# Tuning a minibinder against a transketolase C-terminal domain

The target, a transketolase C-terminal domain-containing protein: MSKVNILDSEDDVLIIACGLAVQFALEAKEILLADNINATVMNLHTISPIDINAIVKYAKLTGAIVTAEEHQINGGMGSAVSEVLSRKHPTPQEFVGVQNTFGESGSGYELLKKYGVSTNAIVKAVKKVILRK

The starting design, a 70-residue minibinder: SPHPRRTVIFVGVPPDEVARIFQIYVDRLRKRGVNVDKAIEEFNRKLKEYAAKYERGEPASMLVQVVRDN

Predicted structure:
Amino acid sequence: MSKVNILDSEDDVLIIACGLAVQFALEAKEILLADNINATVMNLHTISPIDINAIVKYAKLTGAIVTAEEHQINGGMGSAVSEVLSRKHPTPQEFVGVQNTFGESGSGYELLKKYGVSTNAIVKAVKKVILRK
Amino acid sequence: SPHPRRTVIFVGVPPDEVARIFQIYVDRLRKRGVNVDKAIEEFNRKLKEYAAKYERGEPASMLVQVVRDN
Repeated sequence: MSKVNILDSEDDVLIIACGLAVQFALEAKEILLADNINATVMNLHTISPIDINAIVKYAKLTGAIVTAEEHQINGGMGSAVSEVLSRKHPTPQEFVGVQNTFGESGSGYELLKKYGVSTNAIVKAVKKVILRK
Repeated sequence: SPHPRRTVIFVGVPPDEVARIFQIYVDRLRKRGVNVDKAIEEFNRKLKEYAAKYERGEPASMLVQVVRDN
């Protein structure tokens, strides 16, 4: 059982990211640090098999989760993380990824791109989830 | 540790991708004046153990910490 490095984390939030969102998460971490918010960034490459122990451990250490991915939220990494945590350790979670807006029409393809993953979206999600702790 | 550190965790990431992501991140930190030397040493040591687990198909994770600036 890893015990020393894990117990050194005293961060305010866990940002779990995959793919291109990892770079946005690392940038968000540096912005948040300037606001005195310490974020642990976890790069979670695959969800099959998902590392249940790592996810639960850092959820317990931080108390708040942001998942960030470029794919749509339904059926993606954020959903898999949420399923693990709902069973093992319920933790507030905000989702950053491609979202379908309520009933909005027009250029739907461009609207989905408009609401994609960004550094600022992660910063906002972090500040929101911390209030839910 | 007497000072908080930046914490980054890689879970199930191919080792060459871990190295690439880490290099980009430390280059960014170095441009901001953060001392990354100890983090690079720790990363290189840990990457060997991580890669062995990854090659065996075992759940592999790796924690890297960089000294908090200011």

The site had two main parts. The binder's first strand paired with the target strand around Val41 and Asn43, while its first helix lay against the target helix bearing Val22, Leu26 and Glu30. Every structure and binding outcome here came from computation, and none was measured.

## Step 1: Ile21 and Arg32

We began on the binder's first helix, with leucine in place of Ile21 and glutamate in place of Arg32. Ile21 had rested against target Val22, and Arg32 had formed a salt bridge with target Glu30.

Computed binding went down sharply, and no reliable bound structure emerged. Repulsion between the two glutamates was a plausible cause, though the leucine may have contributed.

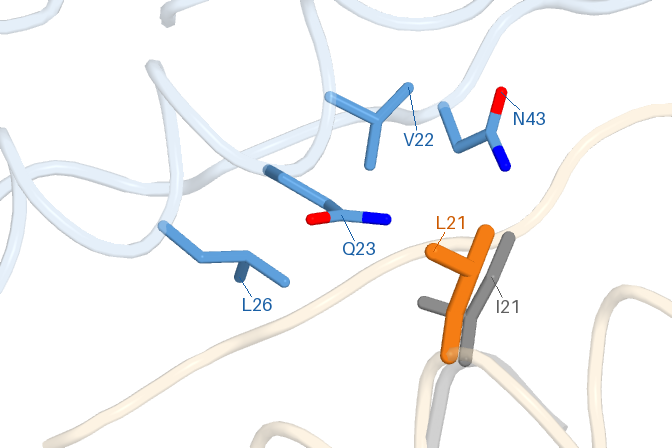
Leucine in place of Ile21 near target Val22, Gln23, Leu26 and Asn43, with the old side chain gray, the new one orange and target residues blue. Here and below, any dashes link polar atoms that lie close in one sampled model; some don't hold up in repeat predictions, and the text doesn't count them.

## Step 2: Val13 and Tyr25

Back on the starting design came alanine in place of Val13 and valine in place of Tyr25. Val13 had touched target Asn43 and His45, while Tyr25 had covered target Leu26 and hydrogen-bonded to Glu30.

The pair was predicted to diminish binding greatly, leaving the binder's placement uncertain. Both side chains shrank, so either could have left a gap.

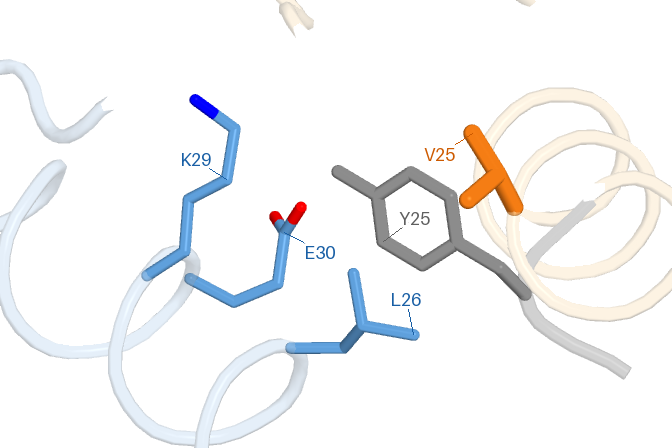
Valine in place of Tyr25, beside target Leu26, Lys29 and Glu30.

## Step 3: Tyr25

Next was phenylalanine in place of Tyr25, alone. This kept the ring that had lain on target Leu26 and removed the hydroxyl that had bonded to Glu30.

Even this was computed to be highly unfavorable, with no dependable complex. The hydrogen bond probably mattered, since valine had lacked it too.

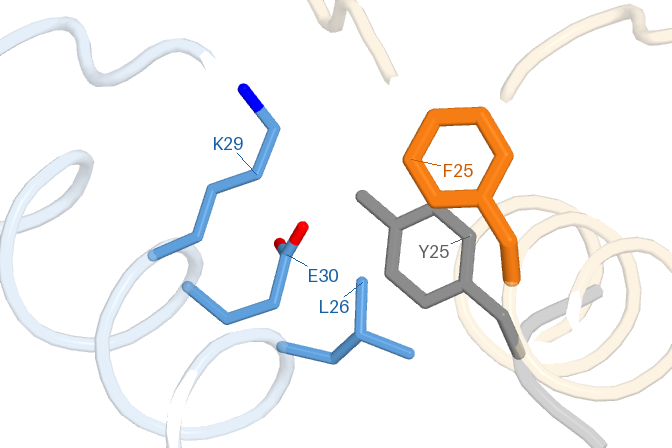
Phenylalanine in place of Tyr25, facing target Leu26, Lys29 and Glu30.

## Step 4: Arg6 and Lys46

This step put glycine in place of Arg6 and methionine in place of Lys46. Arg6, on the binder's first strand, had lain along target Lys29 and Leu33 and paired its charge with Glu30. Lys46, on the second helix, had no lasting target contact.

Computed binding fell steeply, and the model could not place the binder with confidence. Losing the arginine's charge and reach seemed the likelier explanation.

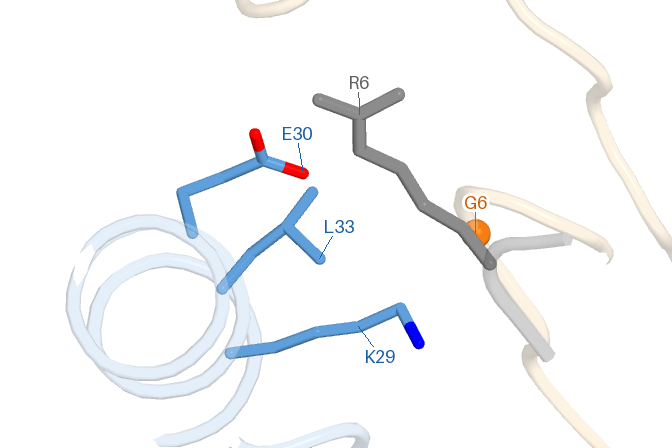
Glycine in place of Arg6, near target Lys29, Glu30 and Leu33.

## Step 5: Arg6 and Ile9

Then came leucine in place of Arg6, the salt-bridge partner of target Glu30, and alanine in place of Ile9. From the paired strand, Ile9 had nestled against target Thr40, Met42 and Tyr58.

These substitutions were predicted to diminish binding severely, and gave no trustworthy structure. Leucine offered no charge and alanine little bulk, so either loss might have been responsible.

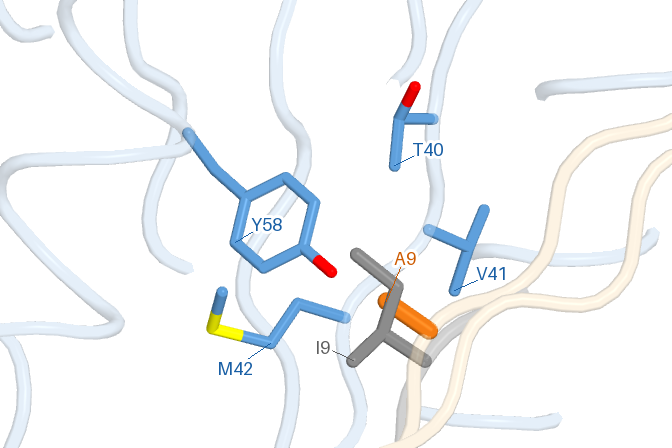
Alanine in place of Ile9, with target Thr40, Val41, Met42 and Tyr58.

## Step 6: Leu29 and Gln65

Here the binder took lysine in place of Leu29 and methionine in place of Gln65. Its helical Leu29 had leaned on target Glu30, and Gln65, on the second strand, had grazed target Asp8.

The combination was computed to be very unfavorable, with no clear binding arrangement. Lysine might seem to suit a nearby glutamate, but perhaps this spot needed nonpolar packing. The two effects could not be separated.

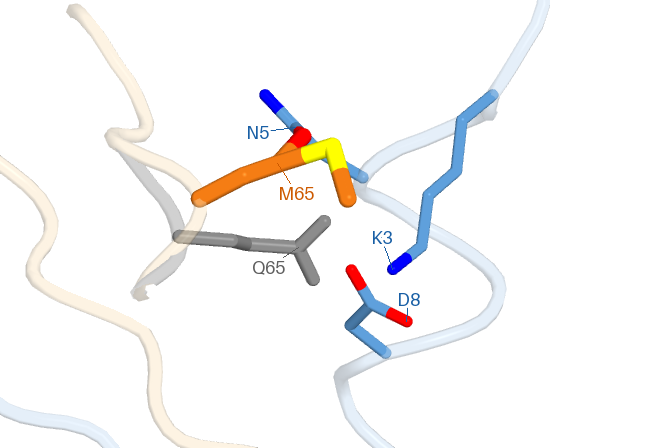
Methionine in place of Gln65, near target Lys3, Asn5 and Asp8.

## Step 7: Val64

The next substitution was glutamine in place of Val64, a second-strand binder residue with no persistent target contact.

Computed binding went far down, and the complex became uncertain. Interface contacts did not explain this; the valine may have supported the binder's own fold.

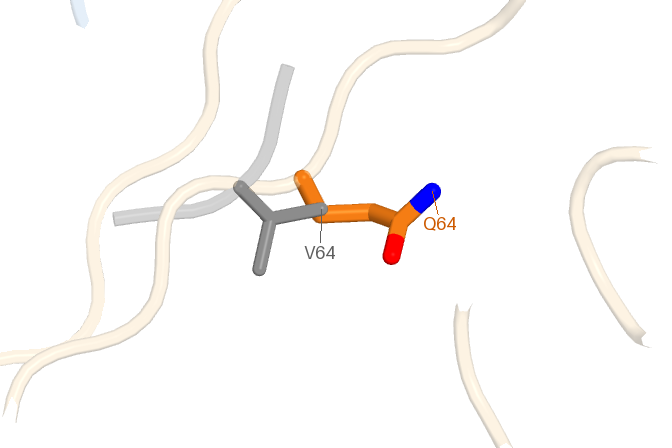
Glutamine in place of Val64, with no target residue close enough to draw.

## Step 8: Ile9

We next saw leucine in place of Ile9, whose side chain had fitted against target Thr40, Met42 and Tyr58.

The swap was predicted to diminish binding dramatically, again without a credible complex. Isoleucine branches next to the backbone, which suits strands. Neither leucine nor alanine does, so shape probably counted as well as hydrophobicity.

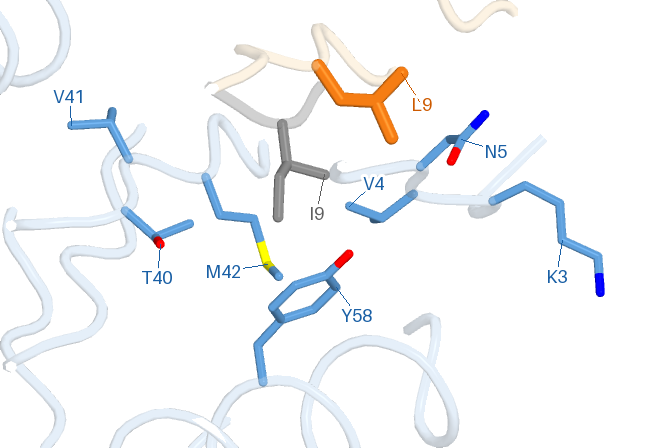
Leucine in place of Ile9, among target residues including Thr40, Met42 and Tyr58.

## Step 9: Pro59 and Arg68

Two binder loop positions changed, with isoleucine in place of Pro59 and aspartate in place of Arg68. Pro59 had only brushed target Asp51, and Arg68 had rested on target Leu33.

Computed binding went up greatly, and this became the best design so far. Ile59 settled against target Pro49, while Asp68 made no lasting contact. The added nonpolar packing was a plausible reason, although neither substitution was tested alone.

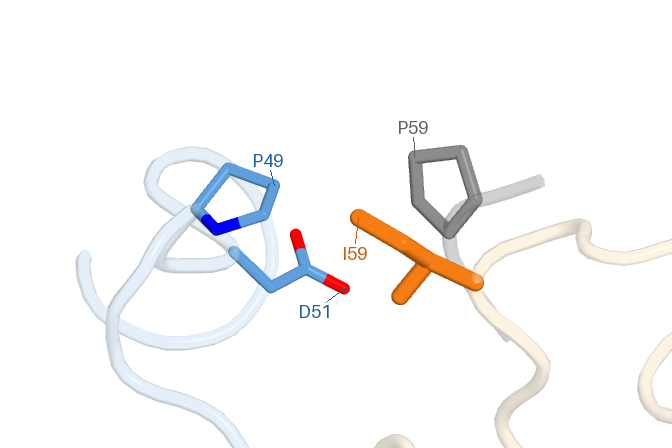
Isoleucine in place of Pro59, beside target Pro49 and Asp51.

## Step 10: Tyr25

On that new background came proline in place of Tyr25, which had touched target Leu26 and Lys29 and hydrogen-bonded to Glu30.

This was computed to be strongly unfavorable, and no convincing complex formed. Like valine and phenylalanine, proline lacked the hydroxyl, and it probably distorted the helix too.

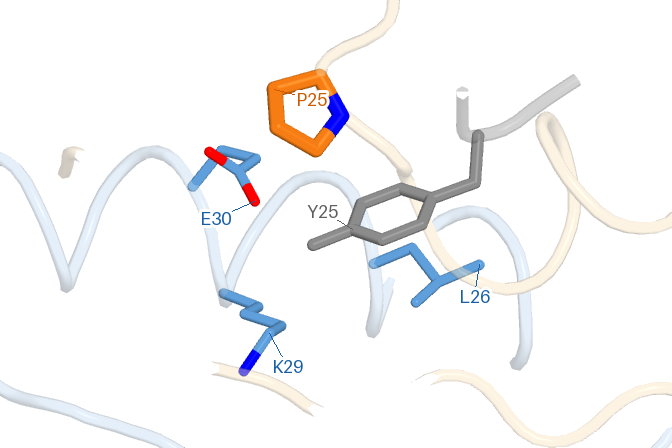
Proline in place of Tyr25, laid onto the earlier design's pose near target Leu26, Lys29 and Glu30.

## Step 11: Arg6 and Phe10

The binder's first strand received methionine in place of Arg6 and proline in place of Phe10. Arg6 had bridged to target Glu30, and Phe10 had lain against target Asn43.

Computed binding dropped a long way, leaving no well-defined placement. Methionine, like glycine and leucine, could not form the salt bridge, but proline may also have disrupted the strand.

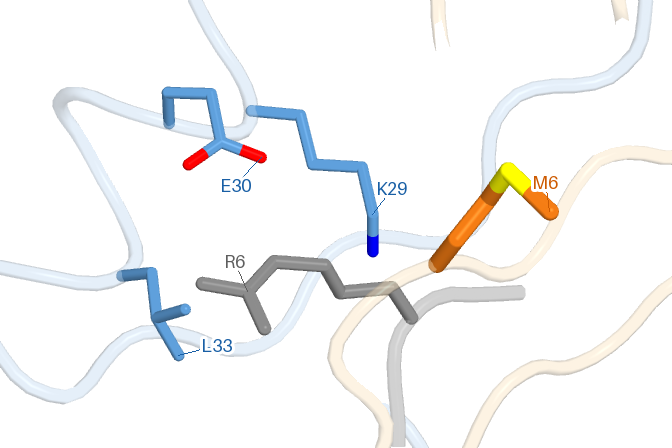
Methionine in place of Arg6, alongside target Lys29, Glu30 and Leu33.

## Step 12: Val8

On the same strand came lysine in place of Val8, which had sat against target Leu26.

A large loss of binding was predicted, and the bound structure was unreliable. A long, charged side chain probably fitted poorly into this nonpolar contact.

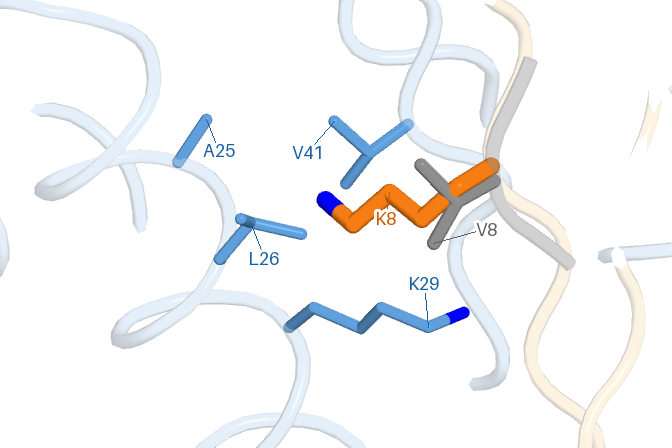
Lysine in place of Val8, laid onto the earlier design's pose near target Ala25, Leu26, Lys29 and Val41.

## Step 13: Ser61 and Leu63

The binder's second strand took isoleucine in place of Ser61 and aspartate in place of Leu63. Ser61 had made no regular target contact, whereas Leu63 had pressed against target Tyr58.

Together they were predicted to boost binding, and both were carried forward. Ile61 only skimmed target Asp51 and Ala54, and Asp63 kept just a light touch on Tyr58. These contacts hardly explained the gain, though isoleucine may have steadied the strand.

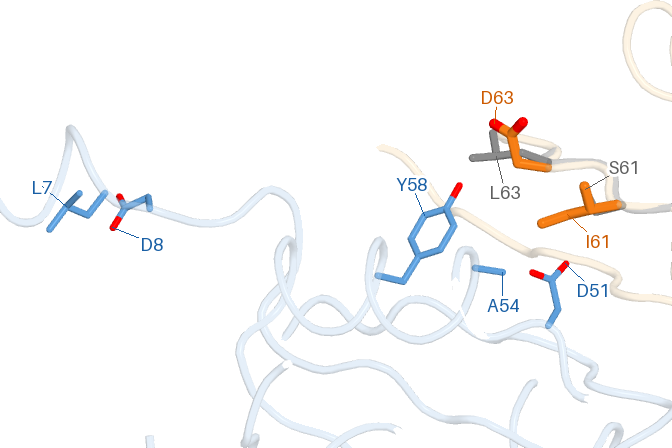
Isoleucine in place of Ser61 and aspartate in place of Leu63, with target Leu7, Asp8, Asp51, Ala54 and Tyr58.

## Step 14: Pro4

In the binder's opening loop came arginine in place of Pro4, which had rested on target Leu33.

Computed binding stayed about level, and the proline was retained. Arg4 made only glancing contact with target Leu33, Asn36 and Asn38, suggesting a tolerant edge of the site.

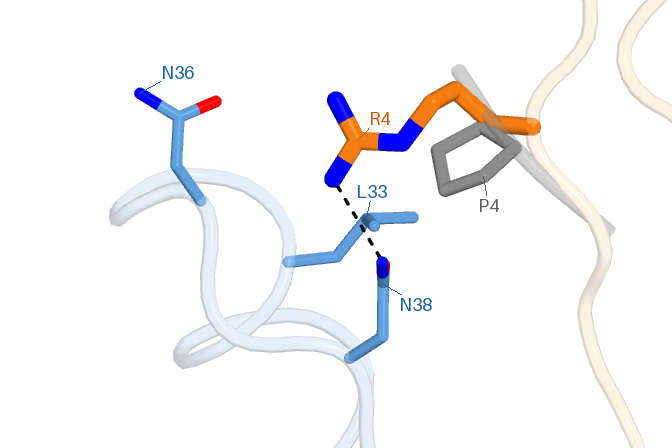
Arginine in place of Pro4, near target Leu33, Asn36 and Asn38.

## Step 15: Val11 and Arg28

This step combined tyrosine in place of Val11 with threonine in place of Arg28. Val11, on the paired strand, had touched target Met42, Leu44 and Asp51. Arg28, on the first helix, had formed a salt bridge with target Glu27.

The pair was computed to be markedly unfavorable. Tyr11 kept the strand pairing and gained a hydrogen bond to the backbone of target Asp51, but lost Met42. Thr28 had no steady target contact. The ring may have fitted badly, or threonine may have been too short.

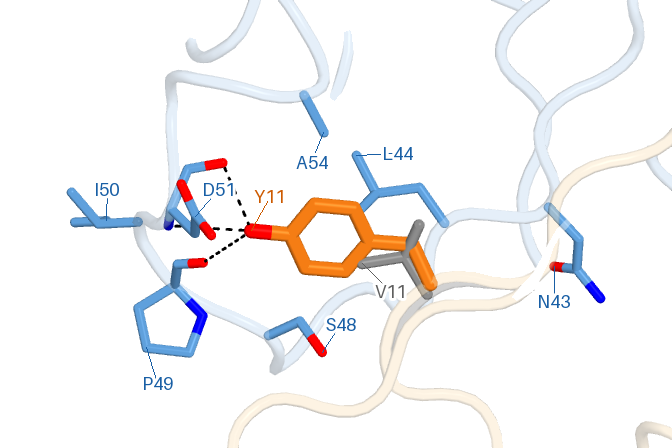
Tyrosine in place of Val11, among target residues including Asn43, Leu44 and Asp51.

## Step 16: Arg28

Then came methionine in place of Arg28 alone, at the binder position that had paired with target Glu27.

Computed binding went up, making this the best design so far. Met28 lay across target Leu26 and Glu27, and binder Ile24 gained contact with target Gln23. Meanwhile, binder Ile9 lost touch with target Thr40, and binder Arg32 lost its salt bridge to Glu30. Nonpolar reach, which threonine lacked, apparently mattered more here than charge.

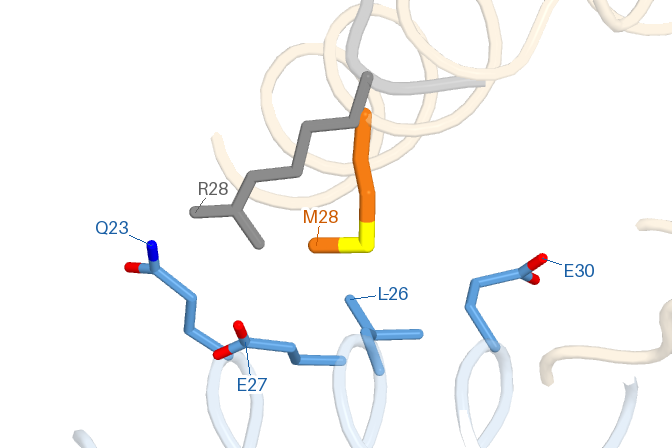
Methionine in place of Arg28, with target Gln23, Leu26, Glu27 and Glu30.

## Step 17: Glu17 and Ile24

The binder's first helix next received methionine in place of Glu17 and methionine in place of Ile24. Glu17 had just reached target His45, and Ile24 had leaned on target Gln23.

Binding was predicted to be essentially unchanged, so neither was kept. Met17 packed against target His45, and Met24 touched both Gln23 and Leu26. The flexibility of these side chains may have offset their extra contact.

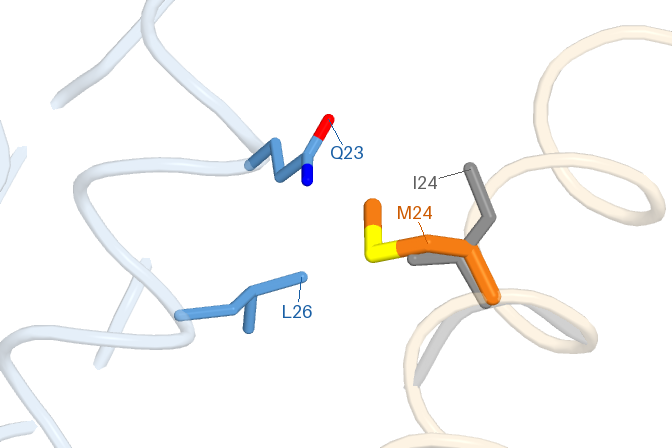
Methionine in place of Ile24, beside target Gln23 and Leu26.

## Step 18: Ile61

On the binder's second strand came threonine in place of Ile61, which had lightly touched target Asp51 and Ala54.

The substitution was computed to be roughly neutral, and isoleucine stayed. Thr61 hydrogen-bonded to target Asp51, while binder Pro4 lost contact with target Leu33. Threonine shares isoleucine's strand-friendly branching, which may explain their similar results.

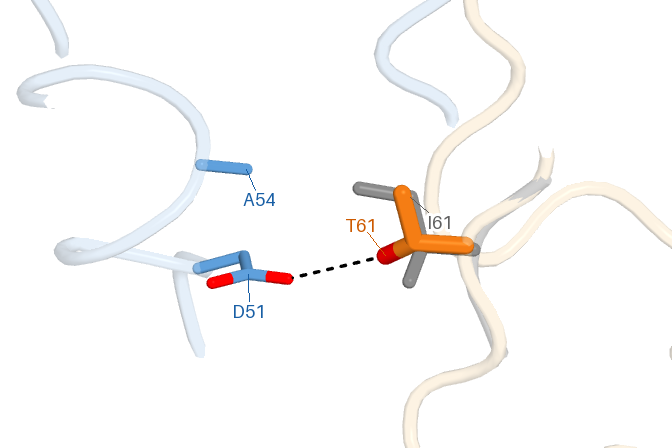
Threonine in place of Ile61, near target Asp51 and Ala54.

## What this target wants from a binder

The overall best design came from step 16: SPHPRRTVIFVGVPPDEVARIFQIYVDMLRKRGVNVDKAIEEFNRKLKEYAAKYERGEIAIMDVQVVDDN

It carried Met28, Ile59, Ile61, Asp63 and Asp68. Its computed binding was far above that of the start, and its interface was predicted with confidence.

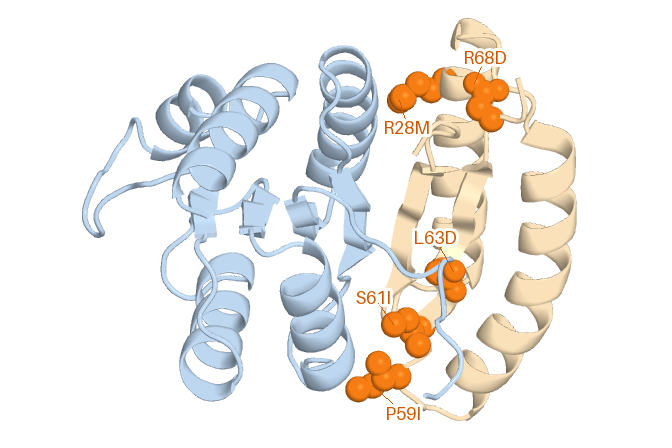
The whole final complex, with the target pale blue, the binder pale orange and side chains that differ from the start as orange spheres.

The predictions favored a binder strand whose Thr7, Ile9 and Val11 paired through their backbones with target Val41, Asn43 and His45. Branched, nonpolar side chains suited this strand, especially Val8 against target Leu26 and Ile9 against Met42 and Tyr58. Val11 probably belonged with them, though it was never changed alone.

Along the target helix, they favored binder Tyr25, with its ring on Leu26 and its hydroxyl on Glu30, and a long nonpolar side chain at binder position 28. Binder Arg6 appeared to supply a useful positive charge beside Glu30, and binder Ile59 useful packing on target Pro49, but the evidence for both came from paired substitutions.

The predictions argued against removing the Tyr25 hydroxyl, putting a charge at binder position 8, reshaping Ile9 or making Val64 polar, and less certainly against an acid facing target Glu30. At the more tolerant binder positions 4, 17, 24 and 61, new contacts did not by themselves raise computed binding.